# An antibody Fv against a DUF1659 protein

The binder covered a helical face of a DUF1659 domain-containing protein from Selenomonadaceae, along with neighbouring loops and strands. Small and hydrophobic side chains lined the helix, with charged ones at the edges.

Target: MARKDATSKVTLKVITGVGADGKTVYKNRTISGIAATLTDADALAVGRGFGALQKHGLSLVTRTDTAVLED

Starting Fv: VH: QVQLQQSGAELVRPGTSVKMSCKAAGYTFTLYFMGWIKQRPGHGLEWIGDIFPRVSVANYNEKFKVKATLTADTSSVTAYMQLSSLTSEDSAIYYCTRRGRAGLAYWGQGTLVTVSA VL: DIVMTQSPSSLAMSVGQKVTLSCKSSQSSSDDDDGDHYFAWYQQKPGQSPKMLVYFASNLASGVPDRFIGSGSGTDFTLTISSVQAEDLADYFCQQVDFMPITFGAGTKLELK

Predicted structure:
């Protein structure tokens, strides 16, 4: 089983405020085109690097990997 | 405190390449993008690109994608920019700057490149 | 690319006068979640690197005198110097980063008469 056209992206969940209901408001910012071969530690570091370029506090980083499976 | 020390001025001939350096101190080099800026009279300030040193991933302004190559060496805590196929249009001061949420707060002193026939 | 149009291109002022520099972006620089502006002002004295004065349109950078006042939203931004001092002789540049590539204005030269 081989993976073809593997891609990775990281999603930054950032804190943008407090809603009318008193709960924390979040937004997601997605960074596409991250090398699929990165370790999770390196992908997290990349996500935090992008987080340092924007105003909002960074709540968490998630990683999404997508690939075509073939024989 | 953050310090960015750039390599000295370069006098070079057209058609050649030049590689300049930006040595970082006073912060964790691998946690921040390092940007590069070109300054010429009449053209103001232009963003060339940036690099994330931990994984050596570079983003380029399309205008400079063929002209510039960004690299980083985490062991020497130094970012590099190479300019290829030099022409008189490449004569400029080049700055490294650490990108951050507060904008471009930290700049190197600049490297003057003069391309002379 | 976002075009940043600065005005005036040059300005001569006396010490103590109020000066207002303008920068207009060709597209809104606000963040779509809360209207934030990734917009900065830089001062550059002859022979020196640019120095950040203002970030997020209105936040004063560390060590910058409070006579420098950034404001604006949407496409229209200003830097005001409430009482110009002799040491304020410099070029002033605006910058946006809401949209890549990062772009700068052409600058305003402030001269003292």

All structures and outcomes were computed, not measured. HC and LC mark the binder's heavy and light chains, each numbered sequentially; residues without a chain label are the target's. Each mutant was built on and compared with the current lead, initially the starting Fv.

## Mutant 1

HC p.Arg54Trp replaced a salt bridge to Asp42 and contact with Ala45, while HC p.Val55Asn replaced a side chain against Leu38, Asp42 and Val46. In the model, the pair appeared to leave the Fv far worse at binding. It could not be placed reliably, perhaps because charge pairing and hydrophobic contact were disturbed together.

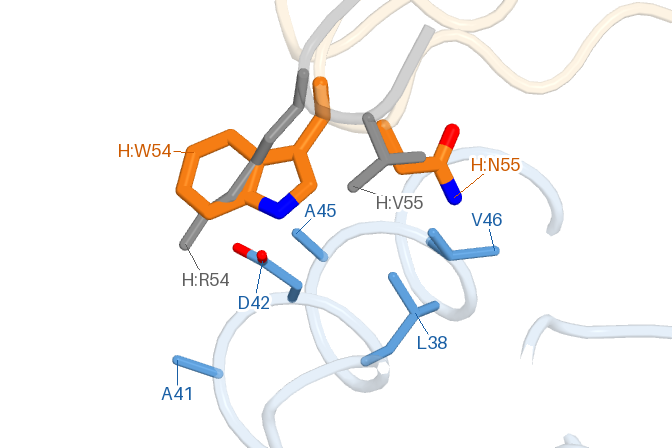
HC p.Arg54Trp and p.Val55Asn near Leu38, Asp42 and Val46, with old side chains gray, new ones orange and target residues blue. In every panel, a dashed line is a polar contact in that particular model; the text counts only contacts that most of the models share.

## Mutant 2

HC p.Arg54Met and LC p.Asp31Gln altered the salt-bridge partners of Asp42 and Arg29, respectively. The predicted grip loosened greatly. No dependable binding mode emerged, and neither neutral side chain could have supplied the missing charge.

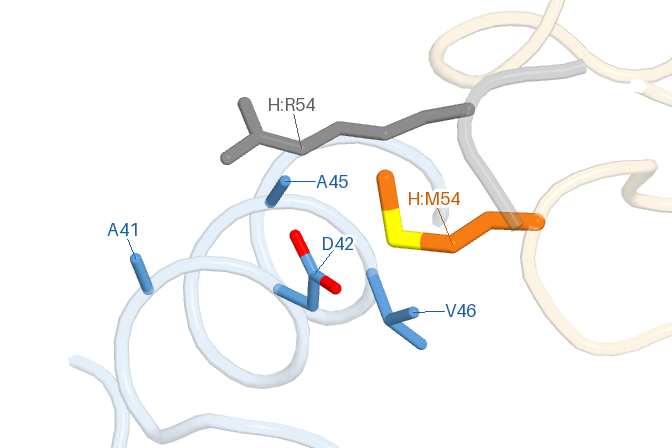
HC p.Arg54Met near Asp42 and Ala45.

## Mutant 3

HC p.Tyr32Phe removed the hydroxyl from a ring touching Ala52, and LC p.Phe56Asp replaced a ring against Lys55. Predicted affinity was lower. The placement was uncertain, but aspartate may have been a poor substitute for a ring along lysine's hydrocarbon stem.

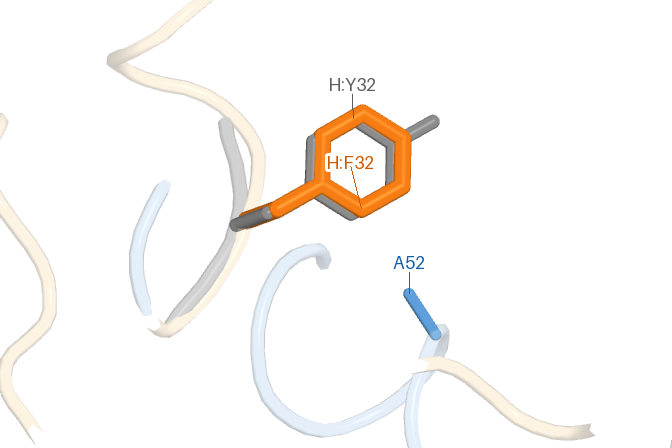
HC p.Tyr32Phe beside Ala52.

## Mutant 4

HC p.Phe33Leu shrank a side chain covering Gly49, Phe50 and Leu53, and LC p.Asp36Trp replaced a salt-bridge partner of Lys55. The modelled Fv appeared far worse at binding. Its position was unresolved. A flat ring plausibly suited the space over Gly49 better than leucine, though the bulky tryptophan could also have interfered.

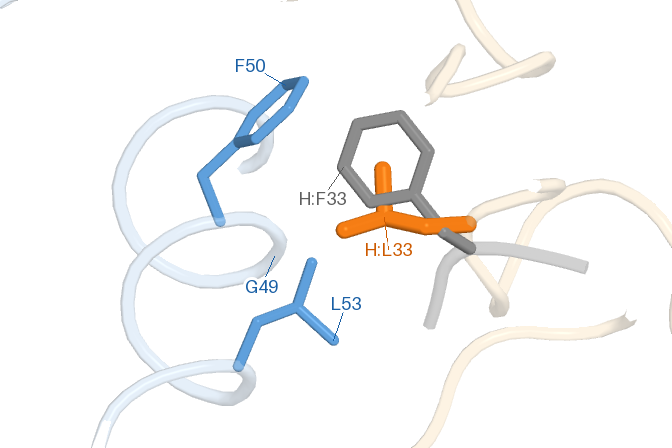
HC p.Phe33Leu near Gly49, Phe50 and Leu53.

## Mutant 5

HC p.Tyr32His changed the ring beside Ala52. LC p.Tyr38Leu replaced a tyrosine that lay against Gln54 and Lys55 and hydrogen-bonded to the Lys55 backbone. The computed grip loosened.

The histidine made no lasting contact, and the leucine kept the packing without the hydrogen bond. Lys55 also lost its LC Asp36 salt bridge and LC Phe56 contact. These losses apparently outweighed new hydrogen bonds from HC Arg101 and LC Asp36.

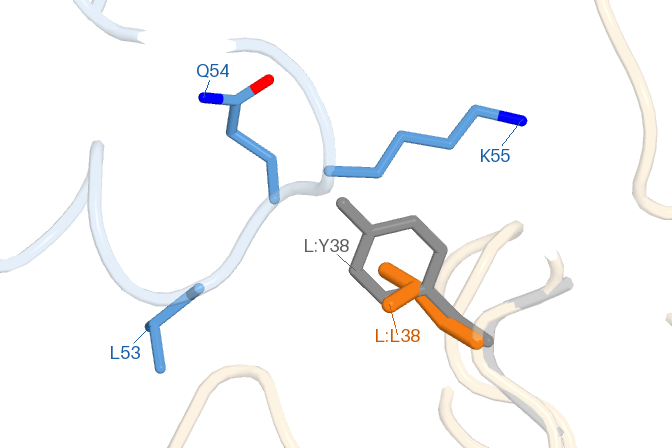
LC p.Tyr38Leu near Gln54 and Lys55.

## Mutant 6

LC p.Tyr38Asp and LC p.Phe56Val replaced both rings touching Lys55. Affinity was predicted to fall. The model found no convincing arrangement, possibly because the shorter side chains could not enclose the lysine or reach its backbone.

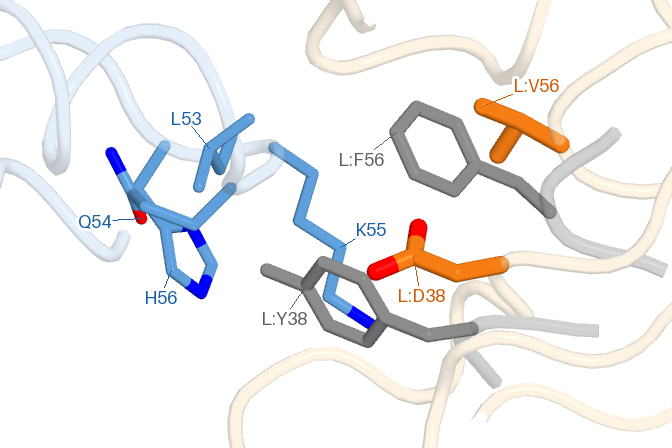
LC p.Tyr38Asp and p.Phe56Val around Gln54 and Lys55.

## Mutant 7

HC p.Phe52Val shortened a side chain spanning Ala45, Val46 and Gly49, while LC p.Asp36Asn neutralised the carboxylate paired with Lys55. In the model, the binder appeared much worse at binding. The docking was unreliable; valine was probably too small to cover this shallow stretch of helix.

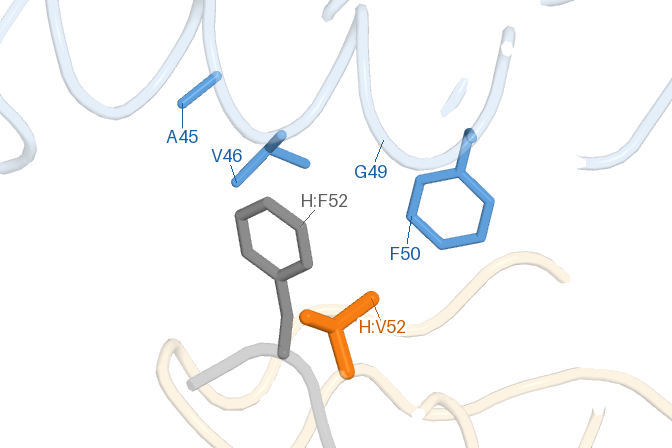
HC p.Phe52Val near Ala45, Val46 and Gly49.

## Mutant 8

HC p.Arg101Lys changed a residue that touched Gln54 and shared a backbone hydrogen bond with Ala52. LC p.Asp34Ile replaced a hydrogen-bond partner of His56. The predicted grip tightened, and this mutant became the current lead.

The lysine preserved both interactions and also reached Lys55. The isoleucine settled against Thr16 and Lys27, while LC Asp33 left Thr16. Added nonpolar contact may have helped, though neither substitution was tested alone.

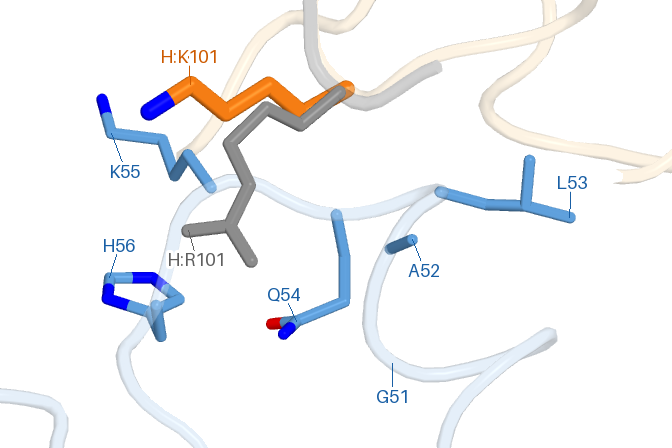
HC p.Arg101Lys near Ala52, Gln54 and Lys55.

## Mutant 9

HC p.Phe52Val removed the ring over Ala45, Val46 and Gly49, and HC p.Arg54Asp reversed the charge facing Asp42. Computed affinity dropped sharply. No trustworthy complex formed, consistent with lost helix coverage and repulsion between carboxylates.

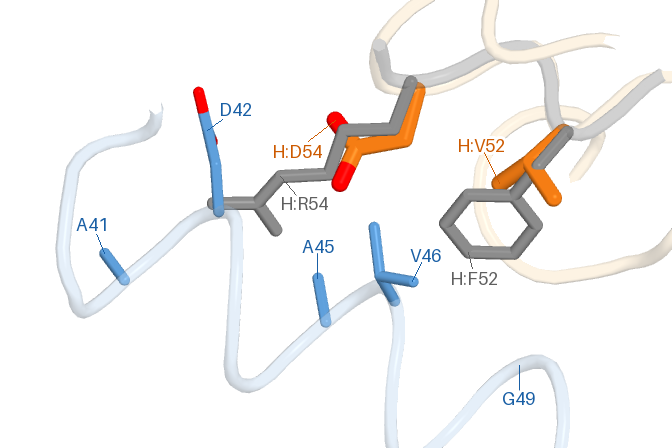
HC p.Phe52Val and p.Arg54Asp near Asp42, Ala45, Val46 and Gly49.

## Mutant 10

HC p.Phe52Leu and LC p.Tyr38Ile put aliphatic side chains in place of rings contacting the helix and the Gln54–Lys55 loop, respectively. The modelled binder appeared far worse at binding. Its orientation was uncertain, suggesting that hydrophobicity alone was insufficient at one or both sites.

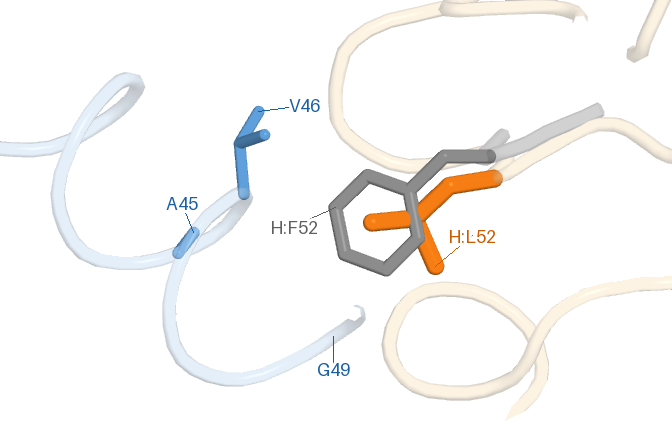
HC p.Phe52Leu near Ala45, Val46 and Gly49.

## Mutant 11

LC p.Ile34Asp restored aspartate where isoleucine had touched Thr16 and Lys27, and LC p.Tyr38Asp replaced the tyrosine holding Gln54 and Lys55. The predicted grip weakened.

LC Asp34 formed a salt bridge with Lys55, but LC Asp38 only grazed it. Salt bridges from LC Asp31 to Arg29 and LC Asp33 to Lys27 disappeared. One new charge pair apparently could not offset these losses.

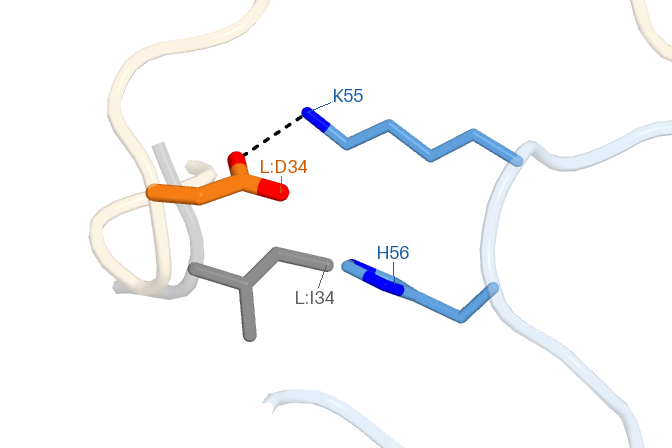
LC p.Ile34Asp near Lys55 and His56.

## Mutant 12

HC p.Tyr32His altered the Ala52 contact, and LC p.Asp31Arg reversed the charge paired with Arg29. Predicted affinity was essentially unchanged, and the current lead stayed. Neither new residue engaged the target consistently. Both original contacts therefore seemed dispensable, pointing to the accompanying substitutions as the likelier problems in mutants 2 and 5.

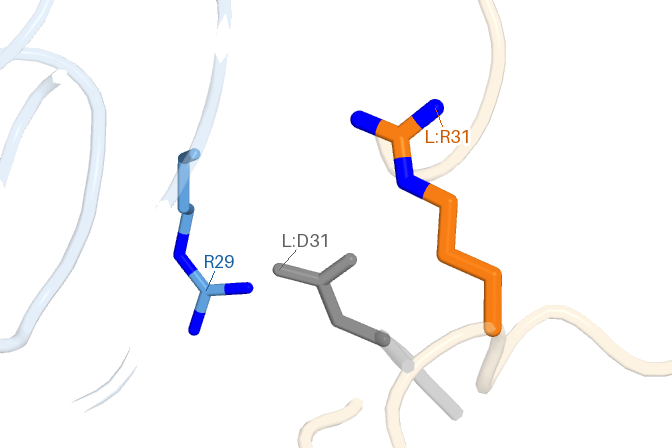
LC p.Asp31Arg near Arg29.

## Mutant 13

HC p.Gly100Phe added a ring where glycine had brushed Ala52 and Leu53, while LC p.Ile34His changed the residue against Thr16 and Lys27. In the model, binding appeared far worse.

The phenylalanine found no stable contact. The histidine touched Lys27 and hydrogen-bonded to Arg29, but the LC Asp31–Arg29 bridge and HC Lys101–Lys55 contact vanished. The contacts poorly explained so large a drop; the HC loop may have needed glycine's flexibility.

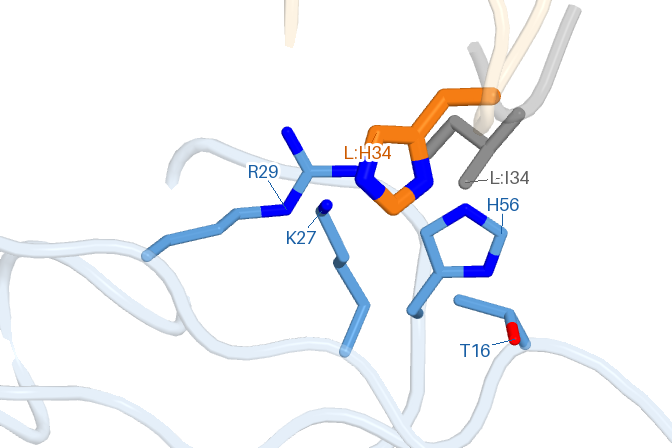
LC p.Ile34His near Thr16, Lys27 and Arg29.

## Mutant 14

HC p.Phe33Ile replaced the ring on Gly49, Phe50 and Leu53, and HC p.Arg54Lys changed the residue touching Asp42 and Ala45. The computed grip loosened greatly.

Isoleucine kept the same neighbours and lysine kept the salt bridge, but not the Ala45 contact. The binder shifted, gaining contacts through HC Asp50 and HC Val57 while losing the HC Lys101 backbone bond to Ala52. Side-chain shape probably mattered for seating the Fv.

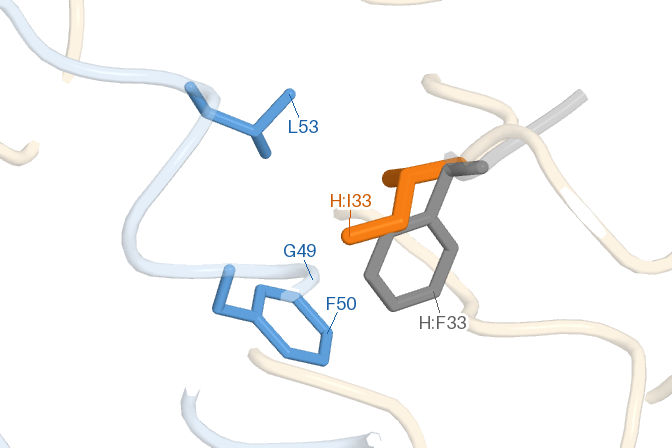
HC p.Phe33Ile near Gly49, Phe50 and Leu53.

## Mutant 15

HC p.Ala102Lys and LC p.Phe99Ile changed two residues without persistent target contacts. Predicted affinity rose, making this the current lead. Neither replacement engaged the target consistently either, so contacts did not explain the gain; an effect on loop shape was possible.

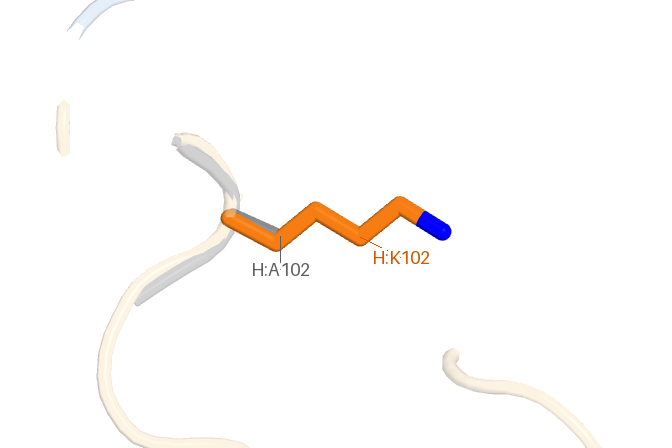
HC p.Ala102Lys, with no target residue close enough to draw.

## Mutant 16

LC p.Asp36Ser replaced a residue then salt-bridged to Lys55 and hydrogen-bonded to His56. LC p.Pro101Ser changed one with no regular target contact. The modelled Fv appeared better at binding and became the current lead.

LC Ser36 only skimmed Arg29, and LC Ser101 stayed uninvolved. LC Ile34 left Thr16 for Val14 and Lys27, gaining a backbone hydrogen bond to Arg29. The loop may have fitted the strands better. The dispensable Lys55 bridge also suggested that the HC substitutions had contributed to the losses in mutants 4 and 7.

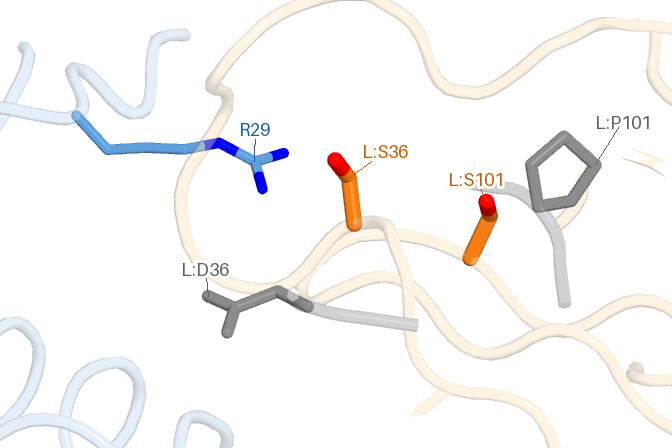
LC p.Asp36Ser and p.Pro101Ser, shown with Arg29.

## Mutant 17

HC p.Val57Ala trimmed a side chain in marginal contact with Leu38 and Val46, and LC p.Asp33Gly removed one by then disengaged from the target. The predicted grip stayed about the same, and neither was kept. Alanine made no lasting contact and glycine just grazed Lys27, suggesting that both positions were peripheral.

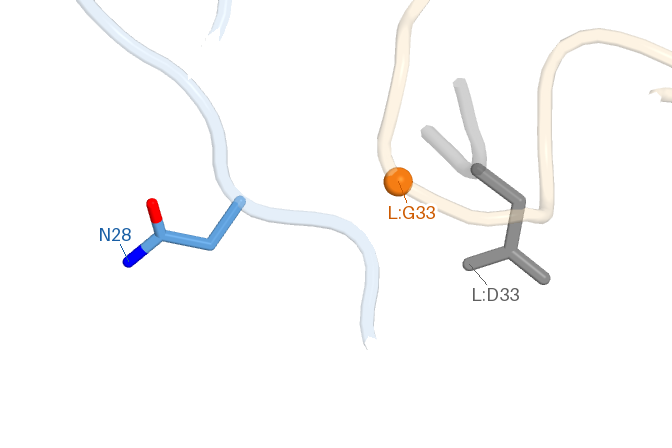
LC p.Asp33Gly near Asn28.

## What the predictions favored

Mutant 16 was the best design, with a confidently modelled interface and far better predicted binding than the start. It carried HC p.Arg101Lys and p.Ala102Lys, plus LC p.Asp34Ile, p.Asp36Ser, p.Phe99Ile and p.Pro101Ser.

Final Fv: VH: QVQLQQSGAELVRPGTSVKMSCKAAGYTFTLYFMGWIKQRPGHGLEWIGDIFPRVSVANYNEKFKVKATLTADTSSVTAYMQLSSLTSEDSAIYYCTRRGKKGLAYWGQGTLVTVSA VL: DIVMTQSPSSLAMSVGQKVTLSCKSSQSSSDDDIGSHYFAWYQQKPGQSPKMLVYFASNLASGVPDRFIGSGSGTDFTLTISSVQAEDLADYFCQQVDIMSITFGAGTKLELK

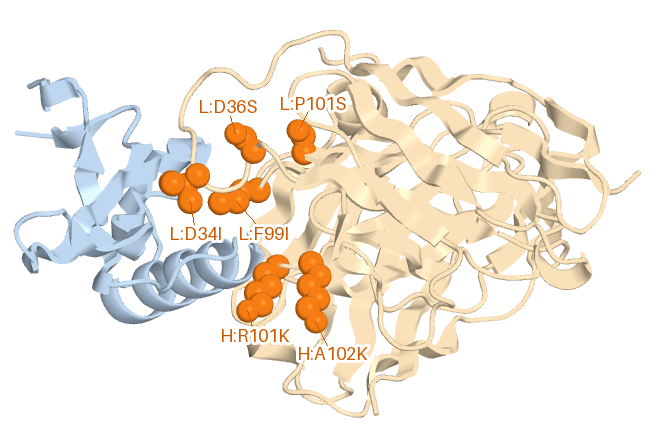
The final complex, with the target pale blue, the binder pale orange and substituted side chains as orange spheres.

Because substitutions came in pairs, individual preferences remained inferences. On the helix, the predictions favored aromatic rings at HC 33 and 52 around Gly49, arginine at HC 54 opposite Asp42, and a backbone bond from HC 101 to Ala52. At the Gln54–Lys55 loop, they favored LC Tyr38 for packing and hydrogen bonding, with LC Phe56 alongside.

The final model also placed nonpolar side chains toward the strands: LC Ile34 against Val14, Lys27 and Arg29, LC Ile99 between Arg29 and the helix, and LC Met100 against Ile31 and Phe50. LC Asp32 and LC Asp98 paired with Lys27 and Arg29, respectively.

HC 32 and 57 and LC 31, 33 and 36 tolerated some change. The predictions argued against shrinking the interface rings, replacing HC Arg54 even with lysine and, less certainly, adding bulk at HC Gly100.